Side-chain requirements of a minibinder against a barstar family protein

An arginine stands out at the binding site of the target, a barstar family protein from Actinomycetota. Its long, charged side chain projects from a helix that otherwise presents mostly small or aliphatic residues, alongside nonpolar strand residues and a tyrosine. The binder is a helical miniprotein of 88 residues. Every structure and binding outcome described here is computed, and none is measured.

Target sequence: MSRPERVPGPLRAVLLAVGAAGCTPRVVSGPASKAEFLDAVAEAFAFPPWFGRNYDALADCLADLSWLPGGRFALVWVGWERLRAADPAAFDVLQEILAAAVTADRLAVYLVDDPPG

Starting binder sequence: LSELERELERYRGPGASPSERVYARIAARILEKIEELIEAGYSVEEVVSAFEILARFSAPRELPPSEREAVIERVKAFAREAYEEASQ

Predicted structure:
Amino acid sequence: MSRPERVPGPLRAVLLAVGAAGCTPRVVSGPASKAEFLDAVAEAFAFPPWFGRNYDALADCLADLSWLPGGRFALVWVGWERLRAADPAAFDVLQEILAAAVTADRLAVYLVDDPPG
Amino acid sequence: LSELERELERYRGPGASPSERVYARIAARILEKIEELIEAGYSVEEVVSAFEILARFSAPRELPPSEREAVIERVKAFAREAYEEASQ
Repeated sequence: MSRPERVPGPLRAVLLAVGAAGCTPRVVSGPASKAEFLDAVAEAFAFPPWFGRNYDALADCLADLSWLPGGRFALVWVGWERLRAADPAAFDVLQEILAAAVTADRLAVYLVDDPPG
Repeated sequence: LSELERELERYRGPGASPSERVYARIAARILEKIEELIEAGYSVEEVVSAFEILARFSAPRELPPSEREAVIERVKAFAREAYEEASQ
């Protein structure tokens, strides 16, 4: 798997599955703009204070993660529809960056779908 | 739950296919956790979703896509049955 995966909600179920798989979840909740997403992921993954808050810097940081403990992390994106609705172009670029960052042994990415109903 | 445990023993023996072995591992985890999850207040849909997601983590490298989907559907059915039995 070398791309972000859509997974059913609710968030509690996703976190249970991520933990059961041995991954540490890092939650990004409901950003509605590129700037909000960059800030949220920087906080969730504790990016260094020199993080440039742009696409290239995001890609570099997600490929690095050397400031975090060993093991595998899961970026869990809740409310991703807000960004897609508000800024589809940014959503598409972010999807490309996240897909390039996914690895079998270090980082997974999950987009959480709300349950139908 | 002991009926479901007996059913699982069929898939732990020699001759189990790769997909059956993946299924059996996840089903065993469901049985280990199901009472705890019910006591913690998880709904049946939350439990089914969680083990569906776990199956997607466990299956993607070992199985062809069609076998992966079959394992996922079996895991979902098993989780629902285990939840219903543990809730009696």

In the starting model, binder Y42 rests against this arginine, R12, while binder E46 forms a salt bridge with it. Along the binder's third helix, A50, I53 and L54 cover the nonpolar surface and F57 meets target Y110. From the second helix, L37 touches target L16 and R29 hydrogen-bonds to the backbone of target A20. Each candidate makes one substitution in the running best, initially the starting design, and is compared with it.

1. G41D is predicted to strengthen binding and is carried forward. In the loop between the binder's second and third helices, glycine and aspartate alike only graze target R12, but the backbone of binder A40 gains a hydrogen bond to it. Aspartate may settle the loop in a useful shape or help attract the positively charged arginine.

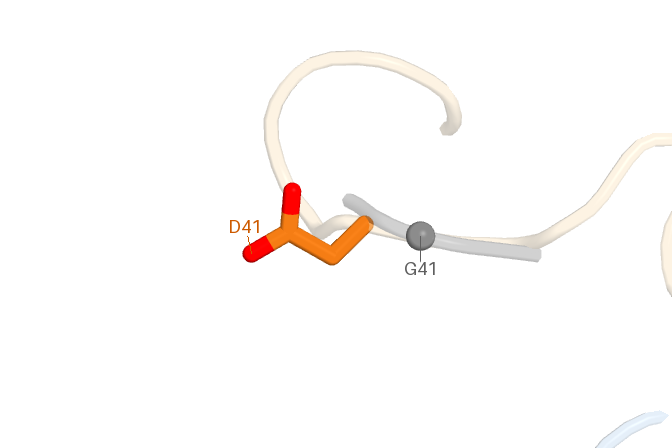
G41D, with the old residue in gray and the new in orange; target residues, blue in close-ups, are too distant to appear here. In every panel, a dashed line is a polar contact in that particular model; the text follows the consensus of the predictions, so the two can differ.

2. With Y42G, the candidate is predicted to bind far worse and is discarded. The tyrosine in the same loop lies against target R12 and L16, whereas the glycine variant cannot be placed reliably on the target. Loss of the ring's broad surface, perhaps with added loop flexibility, is the likely cause.

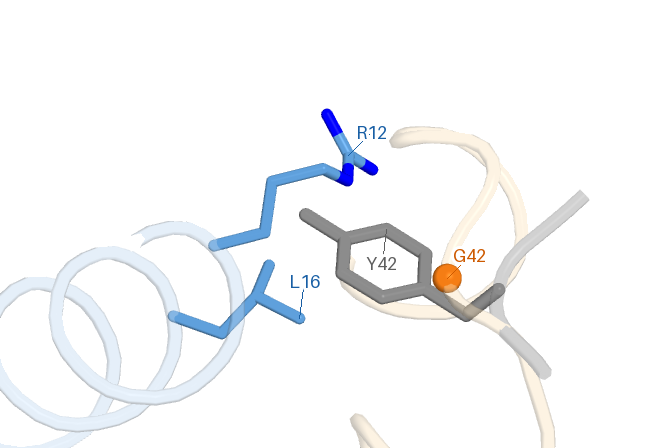
Y42G beside target R12 and L16.

3. The F57D candidate is predicted to bind better and becomes the running best. Phenylalanine on the third helix contacts target E5, V7 and Y110; aspartate instead forms a salt bridge with target R72 and a hydrogen bond with Y110. With polar partners within reach, this edge of the site appears to suit a carboxylate better than a nonpolar ring.

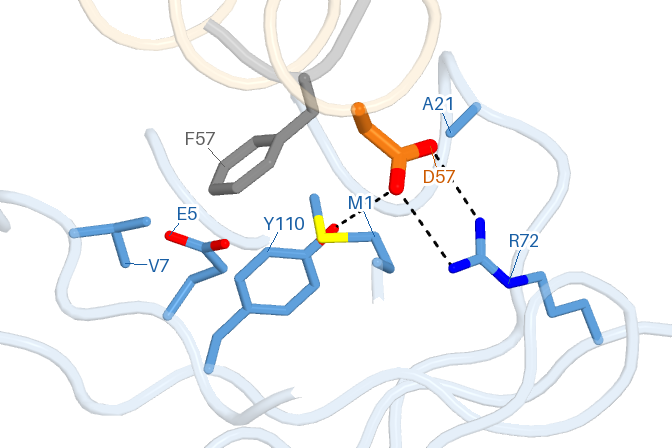
F57D among target residues including E5, V7, R72 and Y110.

4. I30V, in the second helix, is predicted to weaken binding, so isoleucine stays. Neither residue touches the target consistently, but binder E46 loses its contact with target P10. Shortening the side chain may alter packing within the binder and shift the interface indirectly.

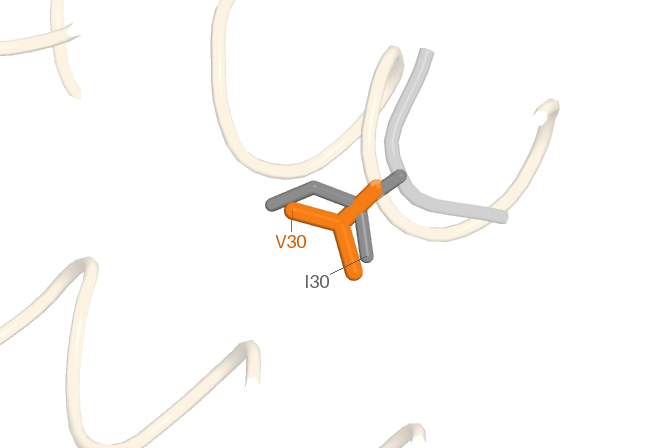
I30V, with no target residue near enough to show.

5. K33N is also predicted to weaken binding and is dropped. It replaces a long, positive side chain on the second helix with a short, neutral one. Neither maintains a contact with the target, so the contacts leave the result unexplained.

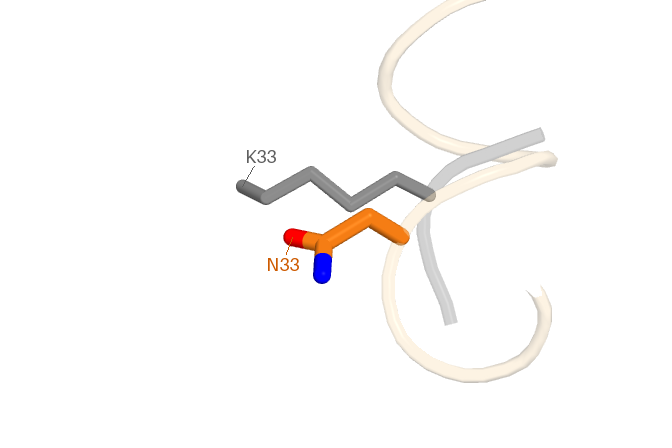
K33N, with no target residue in drawing range.

6. I38V leaves predicted binding about the same and is not adopted. This second-helix position has no persistent target contact with either side chain. The salt bridge between binder D57 and target R72 disappears without evident cost, which suggests that it contributes little.

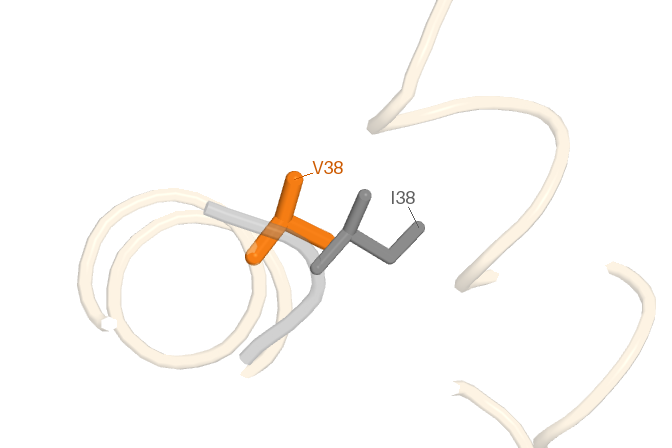
I38V, with no target residue close by.

7. I53W is predicted to weaken binding greatly, and the running best stands. From the third helix, isoleucine nestles among target V7, P8, V14 and A17, where strand meets helix. Tryptophan yields no dependable bound arrangement, probably because its large, flat rings fit this nonpolar hollow poorly.

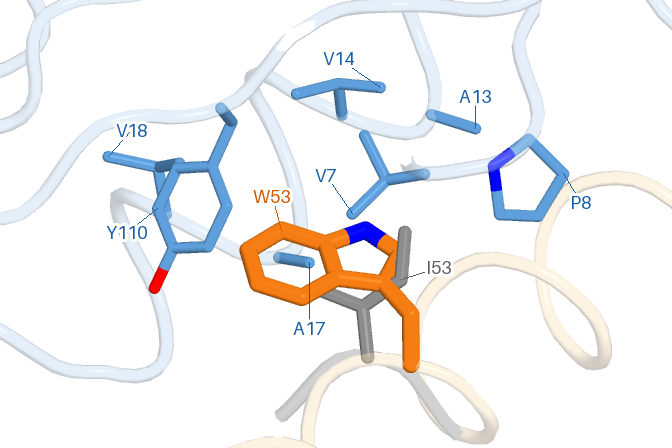
I53W among target residues including V7, P8, V14 and A17.

8. The candidate carrying R61W is predicted to bind much worse and is set aside. Arginine, in the loop after the third helix, only brushes target M1, while tryptophan lies against target M1, S2, T103 and A104. These added contacts do not explain the loss, but they show that touching more of the target need not improve a prediction.

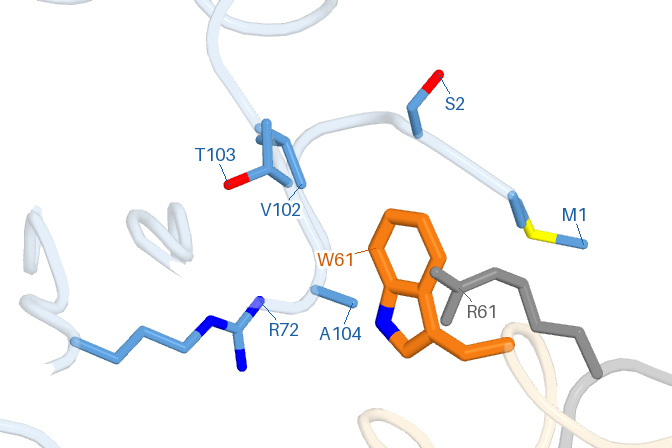
R61W near target M1, S2, R72, V102, T103 and A104.

9. L54I is predicted to weaken binding, so leucine is retained. This third-helix leucine covers target A20 and A21, whereas isoleucine meets A17. Binder R29 also loses its hydrogen bond to target A20, and binder D57 its links to target R72 and Y110. Branching closer to the backbone may change how the helix sits, even though side-chain size is conserved.

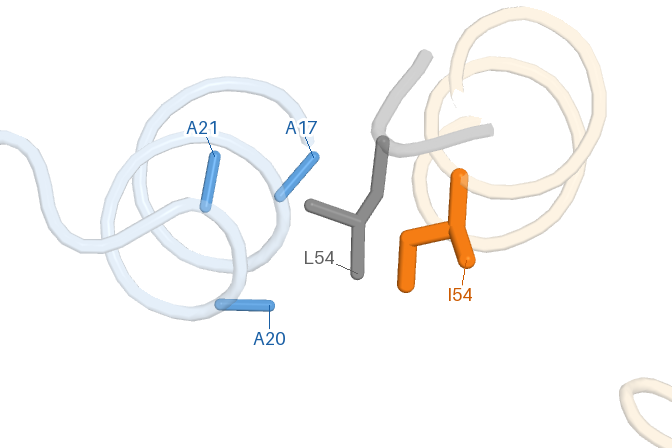
L54I opposite target A17, A20 and A21.

10. Y42L gives a candidate that is predicted to bind far worse and is not kept. Tyrosine's packing against target R12 and L16 gives way to a complex too uncertain to interpret. Taken with the glycine result, this suggests that nonpolar bulk alone is insufficient and that the ring, its hydroxyl or both matter.

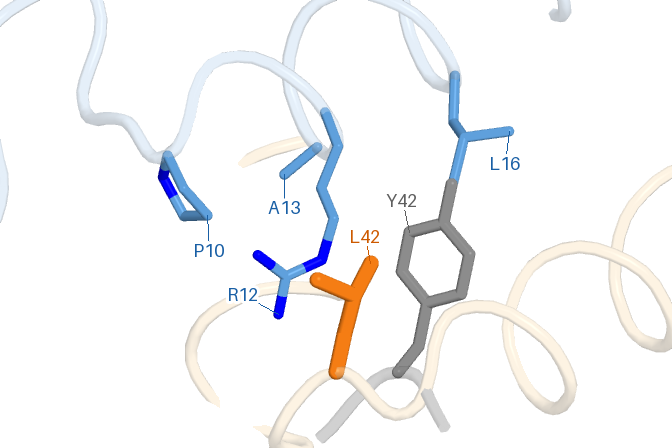
Y42L with target P10, R12, A13 and L16.

11. I53P is predicted to weaken binding sharply and is rejected. No reliable binding mode replaces the fit of isoleucine against target V7, P8, V14 and A17. Proline has less reach and lacks the amide hydrogen used in helical bonding, so it may both underfill the hollow and distort the third helix.

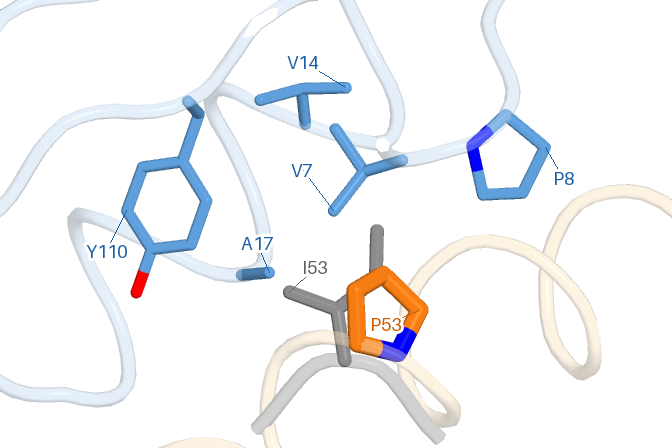
I53P laid onto the earlier design's pose, with target V7, P8, V14, A17 and Y110.

12. With I53F, the binder is again predicted to bind much worse, and isoleucine remains. Phenylalanine keeps the position hydrophobic, yet the binder's placement becomes uncertain. As with tryptophan, a rigid ring seems ill matched to the space that isoleucine occupies between the target's strand and helix.

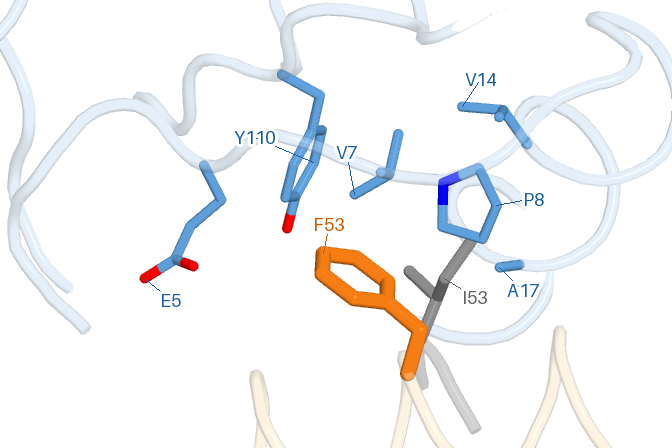
I53F with target E5, V7, P8, V14, A17 and Y110.

13. L37A is predicted to strengthen binding and joins G41D and F57D in the running best. Alanine preserves the second helix's contact with target L16. Binder K33 now reaches target A20, binder Y42 hydrogen-bonds to the backbone of target R12, and binder E46 rests against that arginine, although the D57 salt bridge to target R72 is lost. The smaller side chain may let the binder settle closer to the target helix.

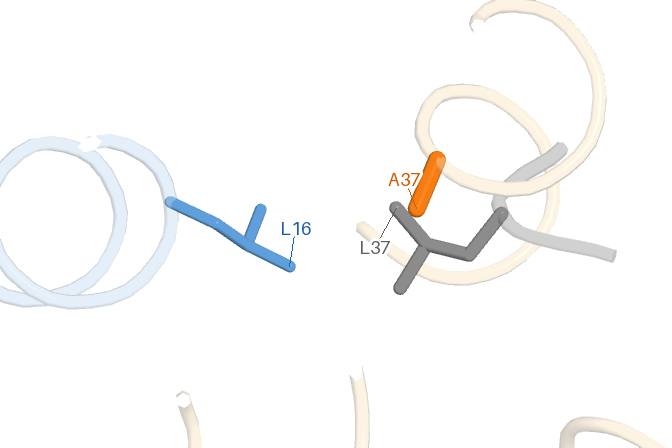
L37A next to target L16.

14. P60G makes no appreciable difference to predicted binding and is not carried forward. Neither residue in this binder loop engages the target consistently. Binder D57 loses its hydrogen bond to target Y110, so that bond, too, may be dispensable.

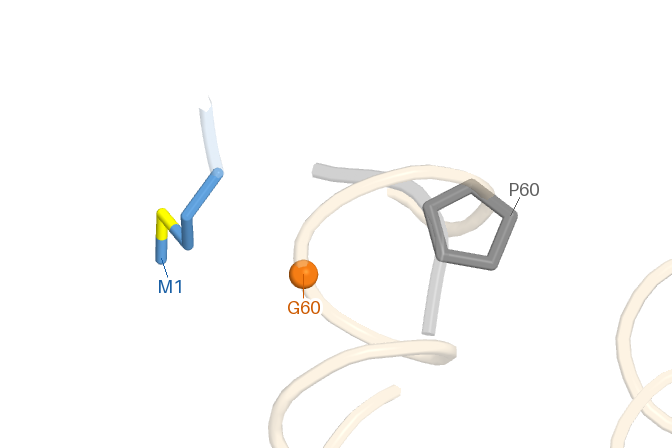
P60G near target M1, with the old binder laid onto the new pose.

15. After V44L, predicted binding is essentially unchanged, and valine is kept. Neither side chain at this third-helix position holds a target contact, and the binder appears to accommodate the extra carbon.

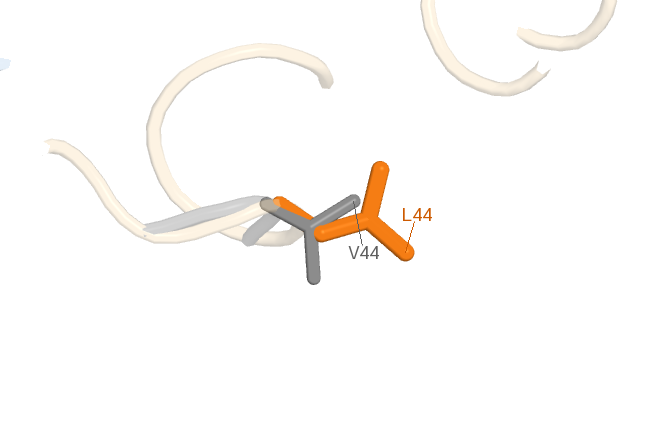
V44L, with no target residue near enough to draw.

16. The E81R candidate is predicted to bind about as well as the running best, which stands. The charge reversal falls on the fourth helix, with no lasting target contact before or after. The hydrogen bond from binder D57 to target Y110 again disappears without a clear penalty.

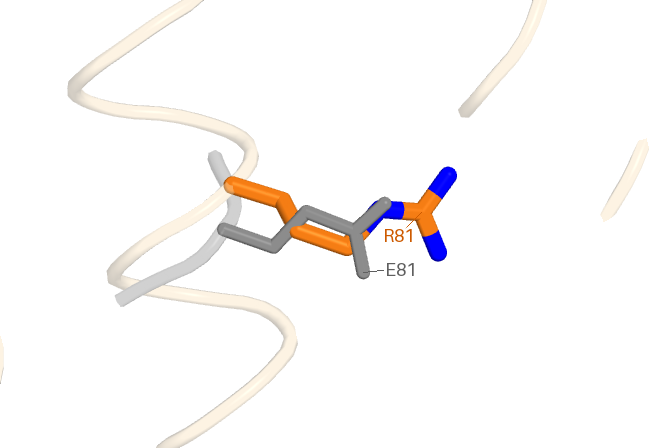
E81R, with no target residue in the vicinity.

17. I53A is predicted to weaken binding severely and is discarded. Isoleucine spans target V7, P8, V14 and A17, while the alanine variant has no trustworthy docked position. Because alanine suits helices and is unlikely to clash, lost packing is the probable cause. Together with tryptophan, phenylalanine and proline, it points to a need for both the size and the shape of isoleucine.

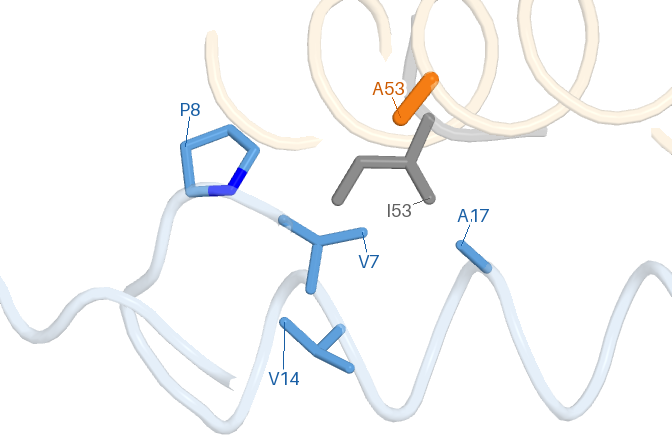
I53A facing target V7, P8, V14 and A17.

The best design overall carries G41D, F57D and L37A. It is predicted to bind far better than the starting design, and its interface is modelled with confidence.

Final binder sequence: LSELERELERYRGPGASPSERVYARIAARILEKIEEAIEADYSVEEVVSAFEILARDSAPRELPPSEREAVIERVKAFAREAYEEASQ

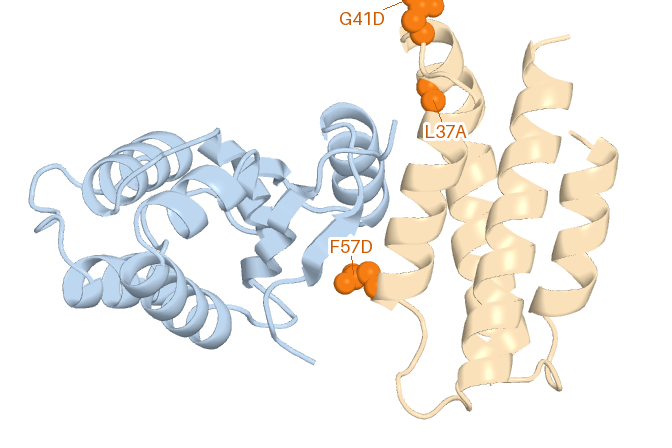
The final complex, with the target in pale blue, the binder in pale orange and the side chains that differ from the start as orange spheres.

The predictions favor a binder anchored at two positions: isoleucine at 53, filling the hollow formed by target V7, P8, V14 and A17, and tyrosine at 42, lying against target R12 and L16. The arginine is further held by a salt bridge from binder E46 and by backbone hydrogen bonds from binder A40 and D41, with aspartate preferred to glycine at 41. Binder A50, F51 and L54 cover the nonpolar face of the target helix, where leucine is preferred to isoleucine at 54 and a small alanine to leucine at nearby 37. At binder position 57, aspartate is favored over phenylalanine, although neither of its polar contacts seems essential alone.

The predictions disfavor an aromatic residue, proline or alanine at binder position 53, glycine or leucine at 42, and tryptophan at 61. They also favor keeping binder I30 and K33, whose replacement weakens predicted binding even in models where neither holds a contact with the target.